# Antibody Fv variants against a bacterial protein-tyrosine-phosphatase

Target, a bacterial protein-tyrosine-phosphatase: MNAKSMRILFLCTRNSCRSIMAEAITNHYSNGRYLSFSAGSVPTGKVHPKALKTLANHDIKPNAPRSKSWNEFKSESIDLVITVCDQVARESCPIFLGHPKILHWSIPDPAKVKGSEMQINNGFEEVFSQLKQRIEKELLS

Starting Fv, numbered sequentially along VH and along VL: VH: QITLKESGPTLVKPTQTLTLTCTVSGFSLADYDVHWIRQPPGKALEWLGVIYPSGVTSYNAAFMSRLTITKDNSKNQVVLTMNNMDPVDTATYYCARGIDYSVYFAYWGQGTLVTVSS VL: DIQMTQSPSSLSASVGDRVTITCKASQDIDDYLAWYQQKPGKAPKLLIYDADDRATGVPDRFSGSGYGTDFTFTISSLQPEDIATYFCQQQRIAHSTFGQGTKLEIK

Computed backbone of the complex, before any changes:
């Protein structure tokens, strides 16, 4: 919330799993260095409950998590955009204020994991781990 | 039980403004987006637009100059306004909601036929 | 815009037959495709989403497949109540588009 925080927008097509987790992880560990948000090109309108459960397993409480359209950010000043799924990286995203640098992280979709509840939960944990590693290496180092 | 119901005039004259109301039950407009879709007689469905929980809208570019979607969460109502109606706008108009964690339309209103003629 | 083209436009089959309908997208839509059933005077009913996932309560005889631009919808054993028009829909982008429909009749 400081005037010096770098503003990051995480994007994915649905904004229900990966971008939600990336937002929460970054906000939790950045110590105010970053203020991050998330959005989708075609949002579901609902955050996946296993994304929230996975964050809770790591003692991360997201602030009012919401699946929302990237059109909500057209009037926001954004410093960095990170696409977290290959699908949204192939889309033409809106022009955001601040003309942000754009990075891409290829993260698998945990919502596509089939199988037992345990296998699905492990899929979400694996995605959390990949996102945390990327955030630590590329944003917090 | 999740329901959506369209209401409004069934006959509109060319150049007039159409106003349709979608009344929803069984879910909150603060939590779910609502879409408007129409179907001209014997033709394919056409997506018109969406209003998200935040009140932000997105419209089909072909209609955006004359289309407005608004809502009132406390009344469980989503309102479609379409200006400058023409006979080619004759169609059945639906409001719809997606399934949980997906954007495909699982819940539809019954539809209301709007005829545009002199 | 992403155009969705269905084939065939109409189809006549006997009870018990296997029915196949195809849908082609004008550009890559990954698996962001749904199939709907629409009976006369009724709103569409969602059958298949994400190309191959059955919606709740949809019988096993209905299935879908495909990725990218070419998609297939199958009724494994046609029943009398399956008389309807069937549509595909892409939701790869916010401006959703629908196929023109395939009218299915019983011989």
């Amino acid at each position: 919330m400081n005037a010096k925080s770098m503003r990051i927008l995480f994007l994915c097509t649905r904004n229900s799993c990966r971008s939600i987790m990336a937002e929460a992880i970054t906000n939790h560990y950045s110590n105010g260095r970053y203020l991050s948000f998330s959005a989708g090109s075609v949002p579901t309108g609902k955050v996946h409950p296993k994304a929230l459960k996975t964050l809770a397993n790591h003692d991360i409480k997201p602030n009012a998590p919401r699946s929302k359209s990237w059109n909500e950010f057209k009037s926001e000043s954004i410093d960095l955009v990170i696409t977290v799924c290959d699908q949204v990286a192939r889309e033409s995203c809106p022009i955001f204020l601040g003309h942000p640098k754009i990075l891409h992280w290829s993260i698998p979709d945990p919502a596509k994991v089939k199988g037992s509840e345990m296998q699905i939960n492990n899929g979400f944990e694996e995605v959390f781990s990949q996102l945390k590693q990327r955030i630590e290496k590329e944003l917090l180092s | 039980q999740i329901t959506l119901k369209e209401s409004g005039p069934t006959l509109v004259k060319p150049t007039q403004t159409l106003t349709l109301t979608c009344t929803v039950s069984g879910f909150s407009l603060a939590d779910y987006d609502v879409h408007w879709i129409r179907q001209p007689p014997g033709k394919a469905l056409e997506w018109l637009g969406v209003i998200y929980p935040s009140g932000v809208t997105s419209y089909n570019a072909a209609f955006m100059s004359r289309l407005t979607i608004t809502k009132d969460n406390s009344k469980n109502q989503v309102v479609l306004t379409m200006n400058n109606m023409d006979p080619v706008d004759t169609a059945t108009y639906y409001c719809a909601r997606g399934i949980d964690y997906s954007v495909y339309f699982a819940y539809w209103g019954q539809g209301t036929l709007v005829t545009v003629s002199s | 815009d992403i155009q969705m083209t269905q084939s065939p436009s109409s189809l006549s089959a006997s009870v018990g037959d296997r029915v196949t309908i195809t849908c082609k997208a004008s550009q890559d839509i990954d698996d962001y495709l749904a199939w709907y059933q629409q009976k006369p005077g009724k709103a569409p009913k969602l059958l298949i989403y994400d190309a191959d996932d059955r919606a709740t309560g949809v019988p096993d005889r209905f299935s879908g497949s495909g990725y990218g631009t070419d998609f297939t919808f199958t009724i494994s054993s046609l029943q009398p109540e399956d008389i309807a028009t069937y549509f595909c829909q892409q939701q790869r982008i916010a401006h959703s588009t629908f196929g023109q429909g395939t009218k299915l009749e019983i011989k």

Every structure and effect described here came from computational prediction of the complex, and none was measured.

## 1. VH Tyr52Leu, VL Arg92Asn

In the starting design, the first baseline, VH Tyr52 rested against target Pro43 and Ser69. VL Arg92 packed against target Gln87 and Glu91, hydrogen-bonding to the backbone of the former and forming a salt bridge with the latter, but it also lay near the positive target Arg90.

Substituting leucine and asparagine was predicted to be severely damaging. No reliable binding mode emerged, so neither mutation could be singled out.

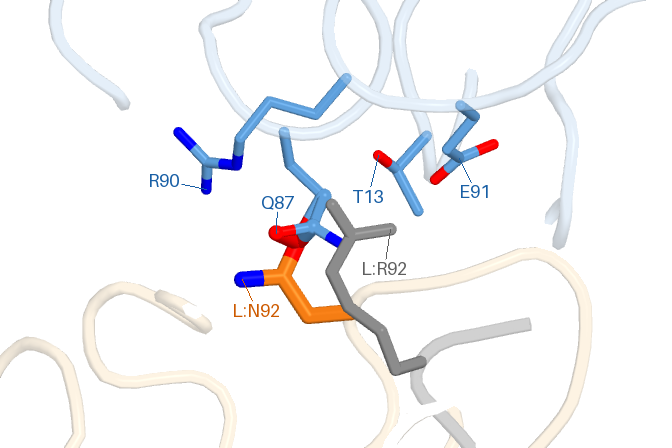
VL Arg92Asn, with the old side chain in gray, the new one in orange, and target Thr13, Gln87, Arg90 and Glu91 in blue. The close-ups each come from a single predicted structure, whose polar contacts are dashed; a bond that most other predictions lack is treated as absent in the text.

## 2. VH Ser102Tyr, VL Arg92Ser, VL Ala94Gly

This candidate replaced VL Arg92, the partner of target Gln87 and Glu91, along with VH Ser102, which grazed target Thr44, and VL Ala94, which brushed target Ser41 and Val42. The prediction was one of heavy damage. The Fv could not be placed with confidence, leaving the cause open.

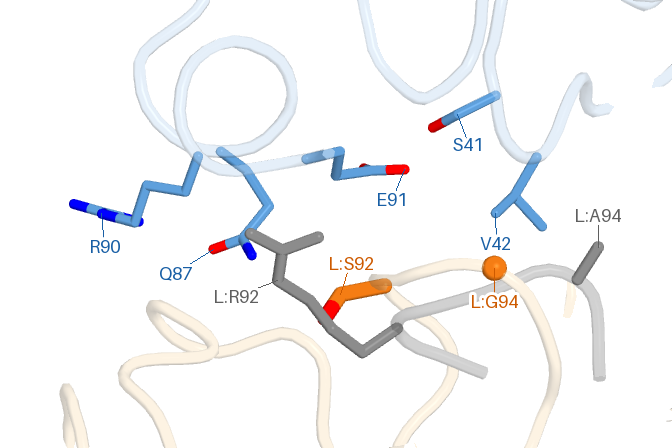
VL Arg92Ser and Ala94Gly beside target Ser41, Val42, Gln87, Arg90 and Glu91.

## 3. VH Tyr52Phe, VH Tyr104Gln, VL Asp30Gln

In the baseline, VH Tyr52 lay against target Pro43 and Ser69, VH Tyr104 hydrogen-bonded to target Arg14, and VL Asp30 paired with target Arg90. Together the mutations were predicted to be very damaging. The modelled complex was uncertain, although weaker polar contacts with the target arginines could have contributed.

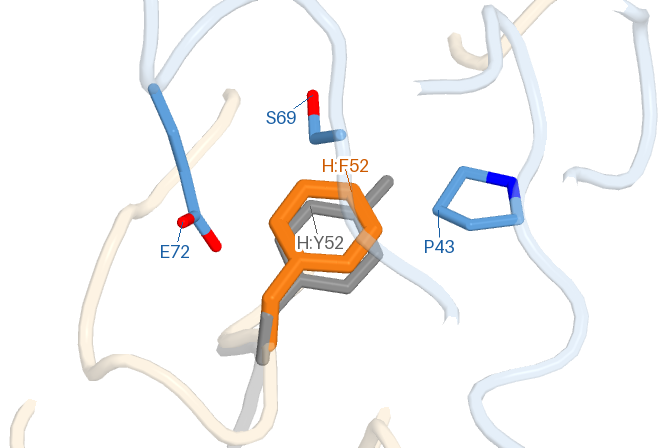
VH Tyr52Phe near target Pro43, Ser69 and Glu72.

## 4. VH Ser54Thr, VH Ser58Met, VL Ile93Thr

VH Ser54 had a hydrogen bond to target Glu72. VH Ser58 only just reached target Asn71, and VL Ile93 skimmed target Val42 and Glu91. This combination came out as damaging in the prediction. It gave no dependable structure, so any crowding of the Glu72 bond by threonine's extra methyl group remained conjecture.

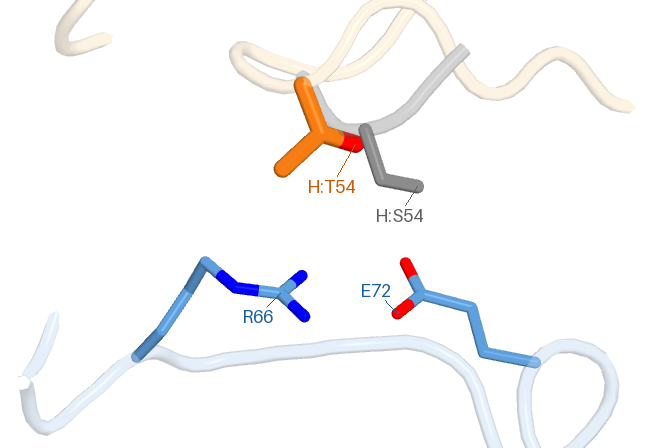
VH Ser54Thr with target Arg66 and Glu72.

## 5. VH Asp31Gly, VH Ser54Tyr, VH Tyr104Trp

Glycine replaced VH Asp31, which lightly touched target Gly45 and Lys46. Larger side chains replaced VH Ser54 and VH Tyr104, the hydrogen-bond partners of target Glu72 and Arg14. The candidate was predicted to be damaging, and its position on the target was unresolved. The bulky rings may have been unable to reproduce the original bonding geometry.

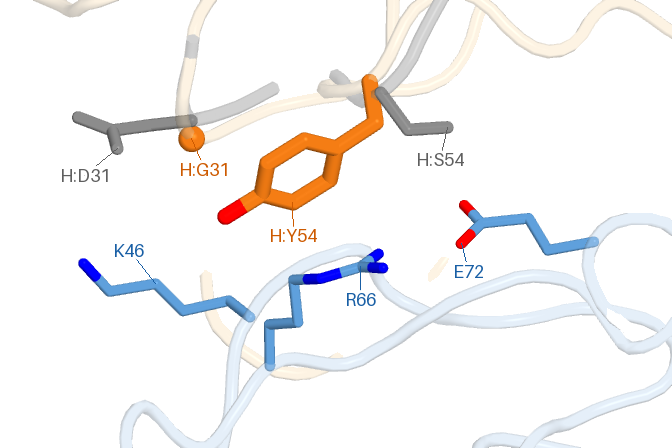
VH Ser54Tyr and Asp31Gly near target Lys46, Arg66 and Glu72.

## 6. VH Ser102Tyr, VH Val103Ile

Both mutations enlarged side chains in CDR-H3, where VH Ser102 grazed target Thr44 and VH Val103 nestled against target Arg14, Val42 and Thr44. A damaging effect was predicted. No trustworthy contacts were available to explain it, but the loop may have had little room for added bulk.

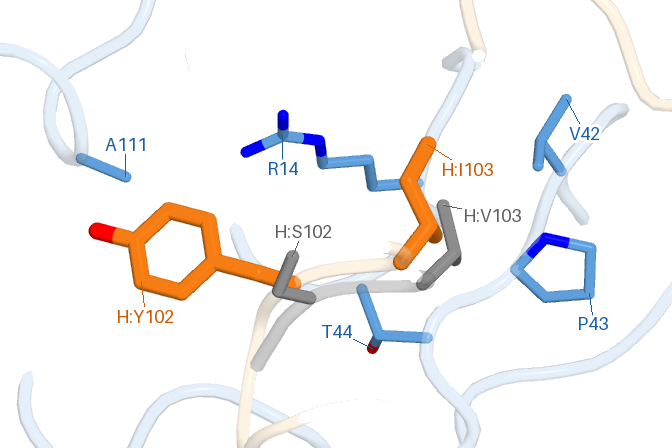
VH Val103Ile and Ser102Tyr among target Arg14, Val42, Pro43 and Thr44.

## 7. VH Val56Arg, VH Val103Tyr, VL Gln91Glu

VH Val56 leaned on target Glu72, and VH Val103 on target Arg14, Val42 and Thr44. VL Gln91 also touched target Val42 and made a backbone hydrogen bond to target Arg14.

The set was predicted to be strongly damaging, with no credible docking arrangement. The new charges looked complementary to the nearby target residues, but a tyrosine at VH 103 may have been too large.

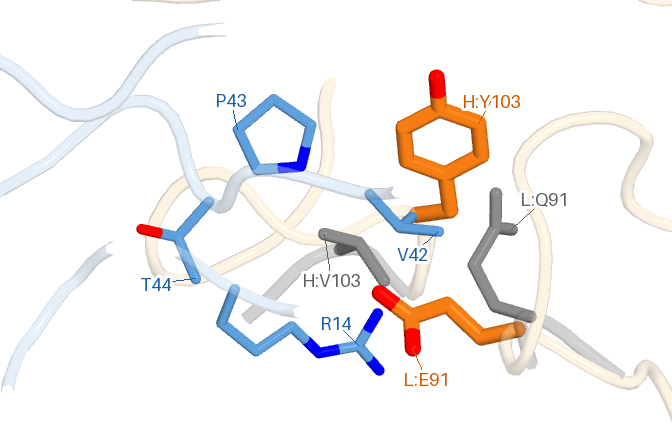
VH Val103Tyr and VL Gln91Glu, overlaid on the baseline pose, with target Arg14, Val42, Pro43 and Thr44.

## 8. VL Arg92Ala, VL His95Gln

VL Arg92 engaged target Gln87 and Glu91 while sitting close to target Arg90, and VL His95 had no consistent target contact. The pair of mutations was predicted to be highly advantageous, and this candidate became the baseline.

VL Ala92 packed against target Gln87 and hydrogen-bonded to it through its own backbone. The Glu91 salt bridge was gone, but VL Asp28 now packed and paired with target Arg90, and the VH Thr57 backbone bonded to target Asn71. Relief of charge repulsion near Arg90 may have helped. However, asparagine and serine had also removed that charge in candidates 1 and 2, so either alanine itself or the accompanying mutations also mattered.

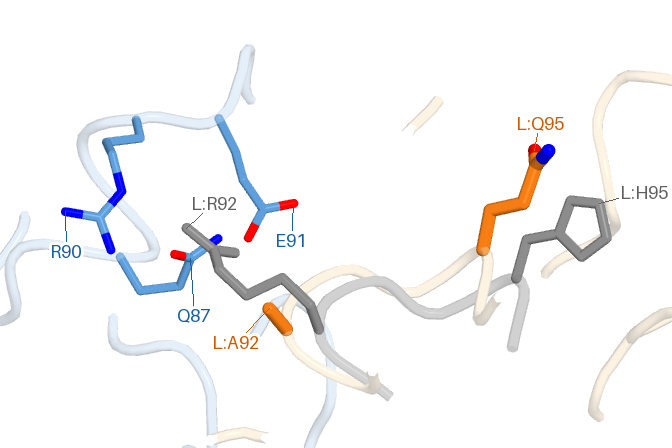
VL Arg92Ala and His95Gln, shown with target Gln87, Arg90 and Glu91.

## 9. VL Asp28Gln, VL Asp30Tyr

Both CDR-L1 aspartates formed salt bridges with target Arg90. Making them neutral was predicted to be severely damaging. VL Gln28 hardly reached target Gln87 and Arg90, VL Tyr30 lay against target Asp86 and Gln87, and VL Ala92 lost its packing on Gln87. Target Arg90 probably needed an acidic partner in this loop.

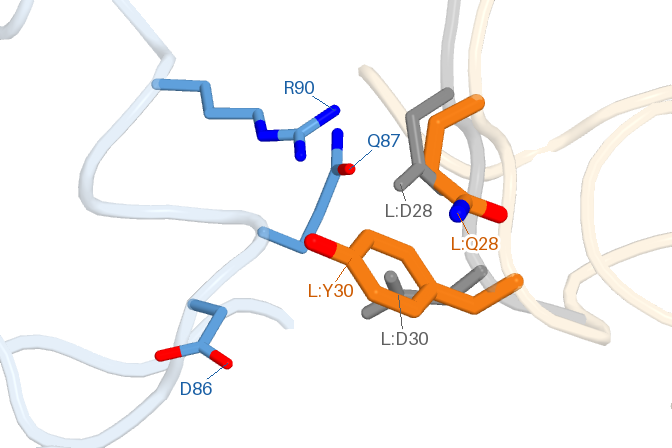
VL Asp30Tyr and Asp28Gln beside target Asp86, Gln87 and Arg90.

## 10. VH Asp33Phe, VH Pro53Thr

Neither VH Asp33 nor VH Pro53 had a stable contact with the target. Their replacement was predicted to be advantageous, and both mutations entered the baseline.

VH Phe33 covered target Pro43, Thr44 and Gly45, while VH Thr53 still made no lasting contact. The VH Asp31 backbone gained a hydrogen bond to target Lys46, and VL Gln91 lost its packing on target Val42. An aromatic face laid over the target loop was the likeliest benefit, though it was not tested alone.

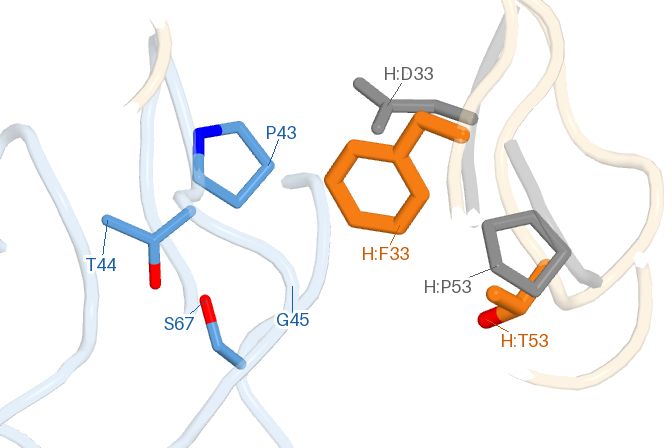
VH Asp33Phe and Pro53Thr with target Pro43, Thr44, Gly45 and Ser67.

## 11. VH Phe33Tyr, VH Tyr101Arg, VH Ser102Phe

VH Phe33 covered target Pro43 to Gly45, VH Tyr101 ran along target Lys46 to Pro49, and VH Ser102 brushed target Thr44. The prediction marked this candidate as very damaging.

VH Tyr33 kept the packing and added a hydrogen bond to the target Gly45 backbone, but VH Arg101 and VH Phe102 made only glancing contacts. Target Lys46 lost its bond to VH Asp31 and its packing with VH Tyr32, and VH Val103 no longer packed against target Thr44. Trading a ring for a positive charge beside Lys46 plausibly loosened this patch.

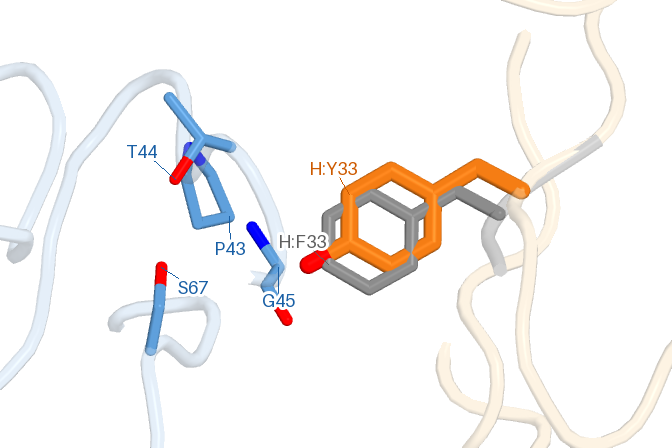
VH Phe33Tyr near target Pro43, Thr44, Gly45 and Ser67.

## 12. VH Gly98Ala, VH Ala106Asp, VL Asp31Asn

VH Gly98 and VH Ala106 had no persistent target contacts, whereas VL Asp31 formed a salt bridge with target Lys112. The mutations were predicted to be advantageous and were carried forward as the baseline.

VL Asn31 only grazed target Lys112, which now paired with VL Asp30 and lost a salt bridge to VL Asp50. The backbone bond from VL Ala92 to target Gln87 also disappeared, and neither new VH residue engaged the target. These contacts did not explain the gain; an indirect effect on CDR-H3 shape was one possibility.

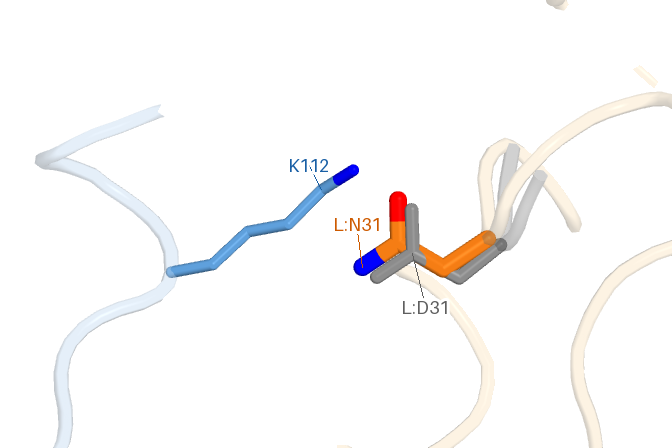
VL Asp31Asn next to target Lys112.

## 13. VL Asp28Met, VL Ile29Tyr

VL Asp28 packed and paired with target Arg90, while VL Ile29 scarcely touched target Gln87. The predicted effect was severely damaging, and the complex could not be modelled reliably. Losing the acid would fit candidate 9, but the larger tyrosine could also have distorted CDR-L1.

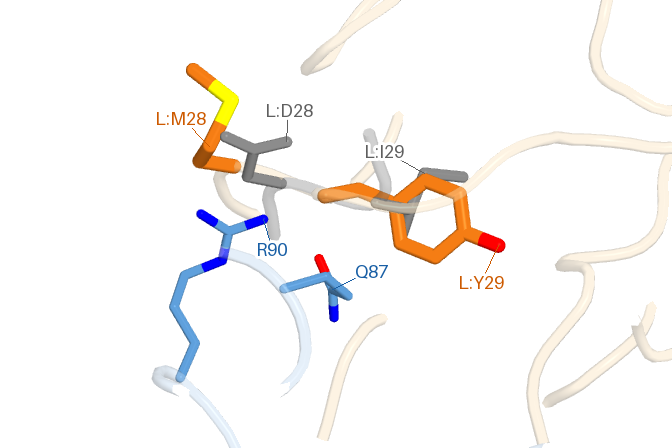
VL Asp28Met and Ile29Tyr, superimposed on the baseline pose, with target Gln87 and Arg90.

## 14. VH Phe33Asp, VH Tyr101Phe, VL Asn31Asp

VH Phe33, on target Pro43 to Gly45, and VL Asn31, at the edge of target Lys112, returned to aspartate. VH Tyr101, against target Lys46, Val47 and Pro49, lost its hydroxyl. This candidate was predicted to be damaging.

VH Phe101 retained the packing, but VH Asp33 only skimmed target Pro43. VL Asp31 and VL Asp50 took target Lys112 back from VL Asp30, and VL Ala92 regained its bond to target Gln87. The missing ring at VH 33 was a likely cause, though not an isolated one.

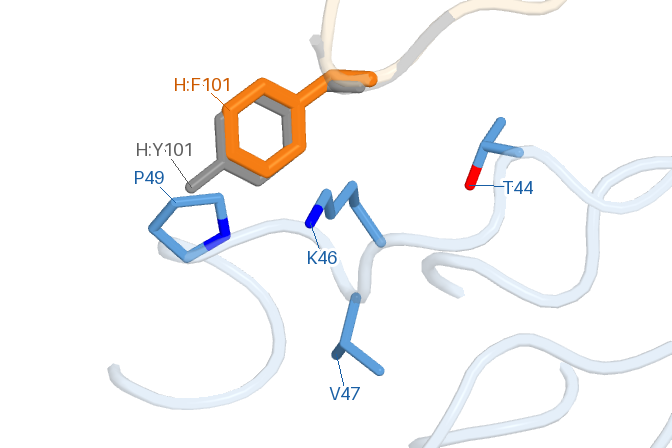
VH Tyr101Phe with target Thr44, Lys46, Val47 and Pro49.

## 15. VH Ser102Thr, VL Asp53Glu

VH Ser102 lightly touched target Thr44, and VL Asp53 made a salt bridge with target Lys114. The mutations were predicted to be tolerated, with essentially no change, and the baseline was kept. Both contacts persisted, probably because each replacement preserved the chemistry and added little bulk.

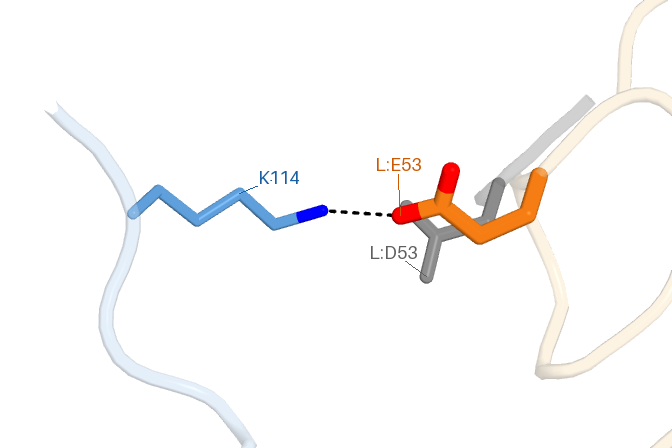
VL Asp53Glu beside target Lys114.

## 16. VH Phe33His, VL Asn31Asp, VL Ile93Thr

In the baseline, VH Phe33 spanned target Pro43 to Gly45, VL Asn31 grazed target Lys112, and VL Ile93 rested on target Glu91. Changing them together was predicted to be damaging.

VH His33 packed against target Gly45 and bonded to its backbone, but no longer covered Pro43 and Thr44. VL Thr93 stayed on target Glu91, and the contacts at target Lys112 and Gln87 reverted as in candidate 14. A hydrogen bond may have been a poor exchange for broad packing, although VL Asn31Asp, shared by both candidates, could also have contributed.

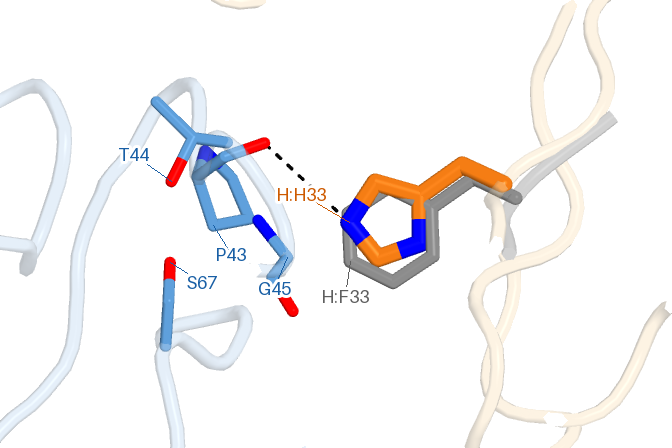
VH Phe33His alongside target Pro43, Thr44, Gly45 and Ser67.

## Best design

Candidate 12 was the best overall, with a large predicted advantage over the start. It carried VH Asp33Phe, Pro53Thr, Gly98Ala and Ala106Asp, together with VL Asp31Asn, Arg92Ala and His95Gln.

Its sequence: VH: QITLKESGPTLVKPTQTLTLTCTVSGFSLADYFVHWIRQPPGKALEWLGVIYTSGVTSYNAAFMSRLTITKDNSKNQVVLTMNNMDPVDTATYYCARAIDYSVYFDYWGQGTLVTVSS VL: DIQMTQSPSSLSASVGDRVTITCKASQDIDNYLAWYQQKPGKAPKLLIYDADDRATGVPDRFSGSGYGTDFTFTISSLQPEDIATYFCQQQAIAQSTFGQGTKLEIK

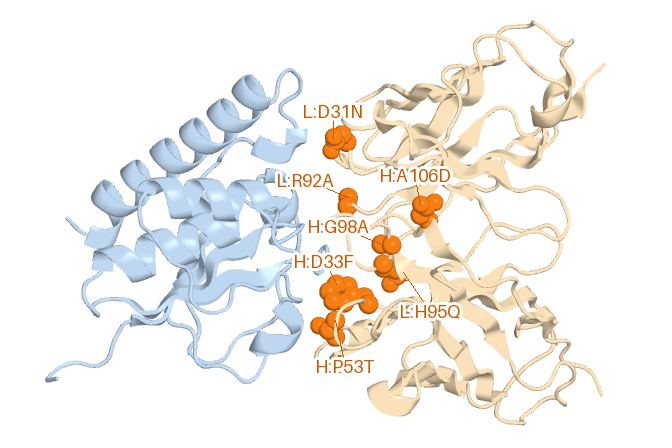
The whole final complex, with the target in pale blue, the binder in pale orange and the side chains that differ from the start as orange spheres.

## What the predictions favored

Along target Pro43 to Pro49, the predictions favored aromatic packing from VH Tyr32, Phe33, Tyr52 and Tyr101. Compact VH Val103 sat against target Arg14, Val42 and Thr44, with VH Tyr104, VL Tyr32 and the VL Gln91 backbone also holding Arg14. Small side chains at VH Ser54 and Val56, plus the VH Thr57 backbone, met target Asn71 and Glu72.

The basic residues facing VL were best matched by acids: VL Asp28 for target Arg90, VL Asp30 for target Lys112, and VL Asp52 with aspartate or glutamate at VL 53 for target Lys114. Small, neutral VL Ala92 suited target Gln87, next to VL Ile93 on target Glu91.

The predictions disfavored candidates that removed the acids near target Arg90, put arginine at VH 101, put aspartate or histidine at VH 33, replaced VH Tyr52 or Tyr104, enlarged VH 54 or 103, or placed a ring at VH 102. Because every candidate combined mutations, these preferences at single positions remained inferences.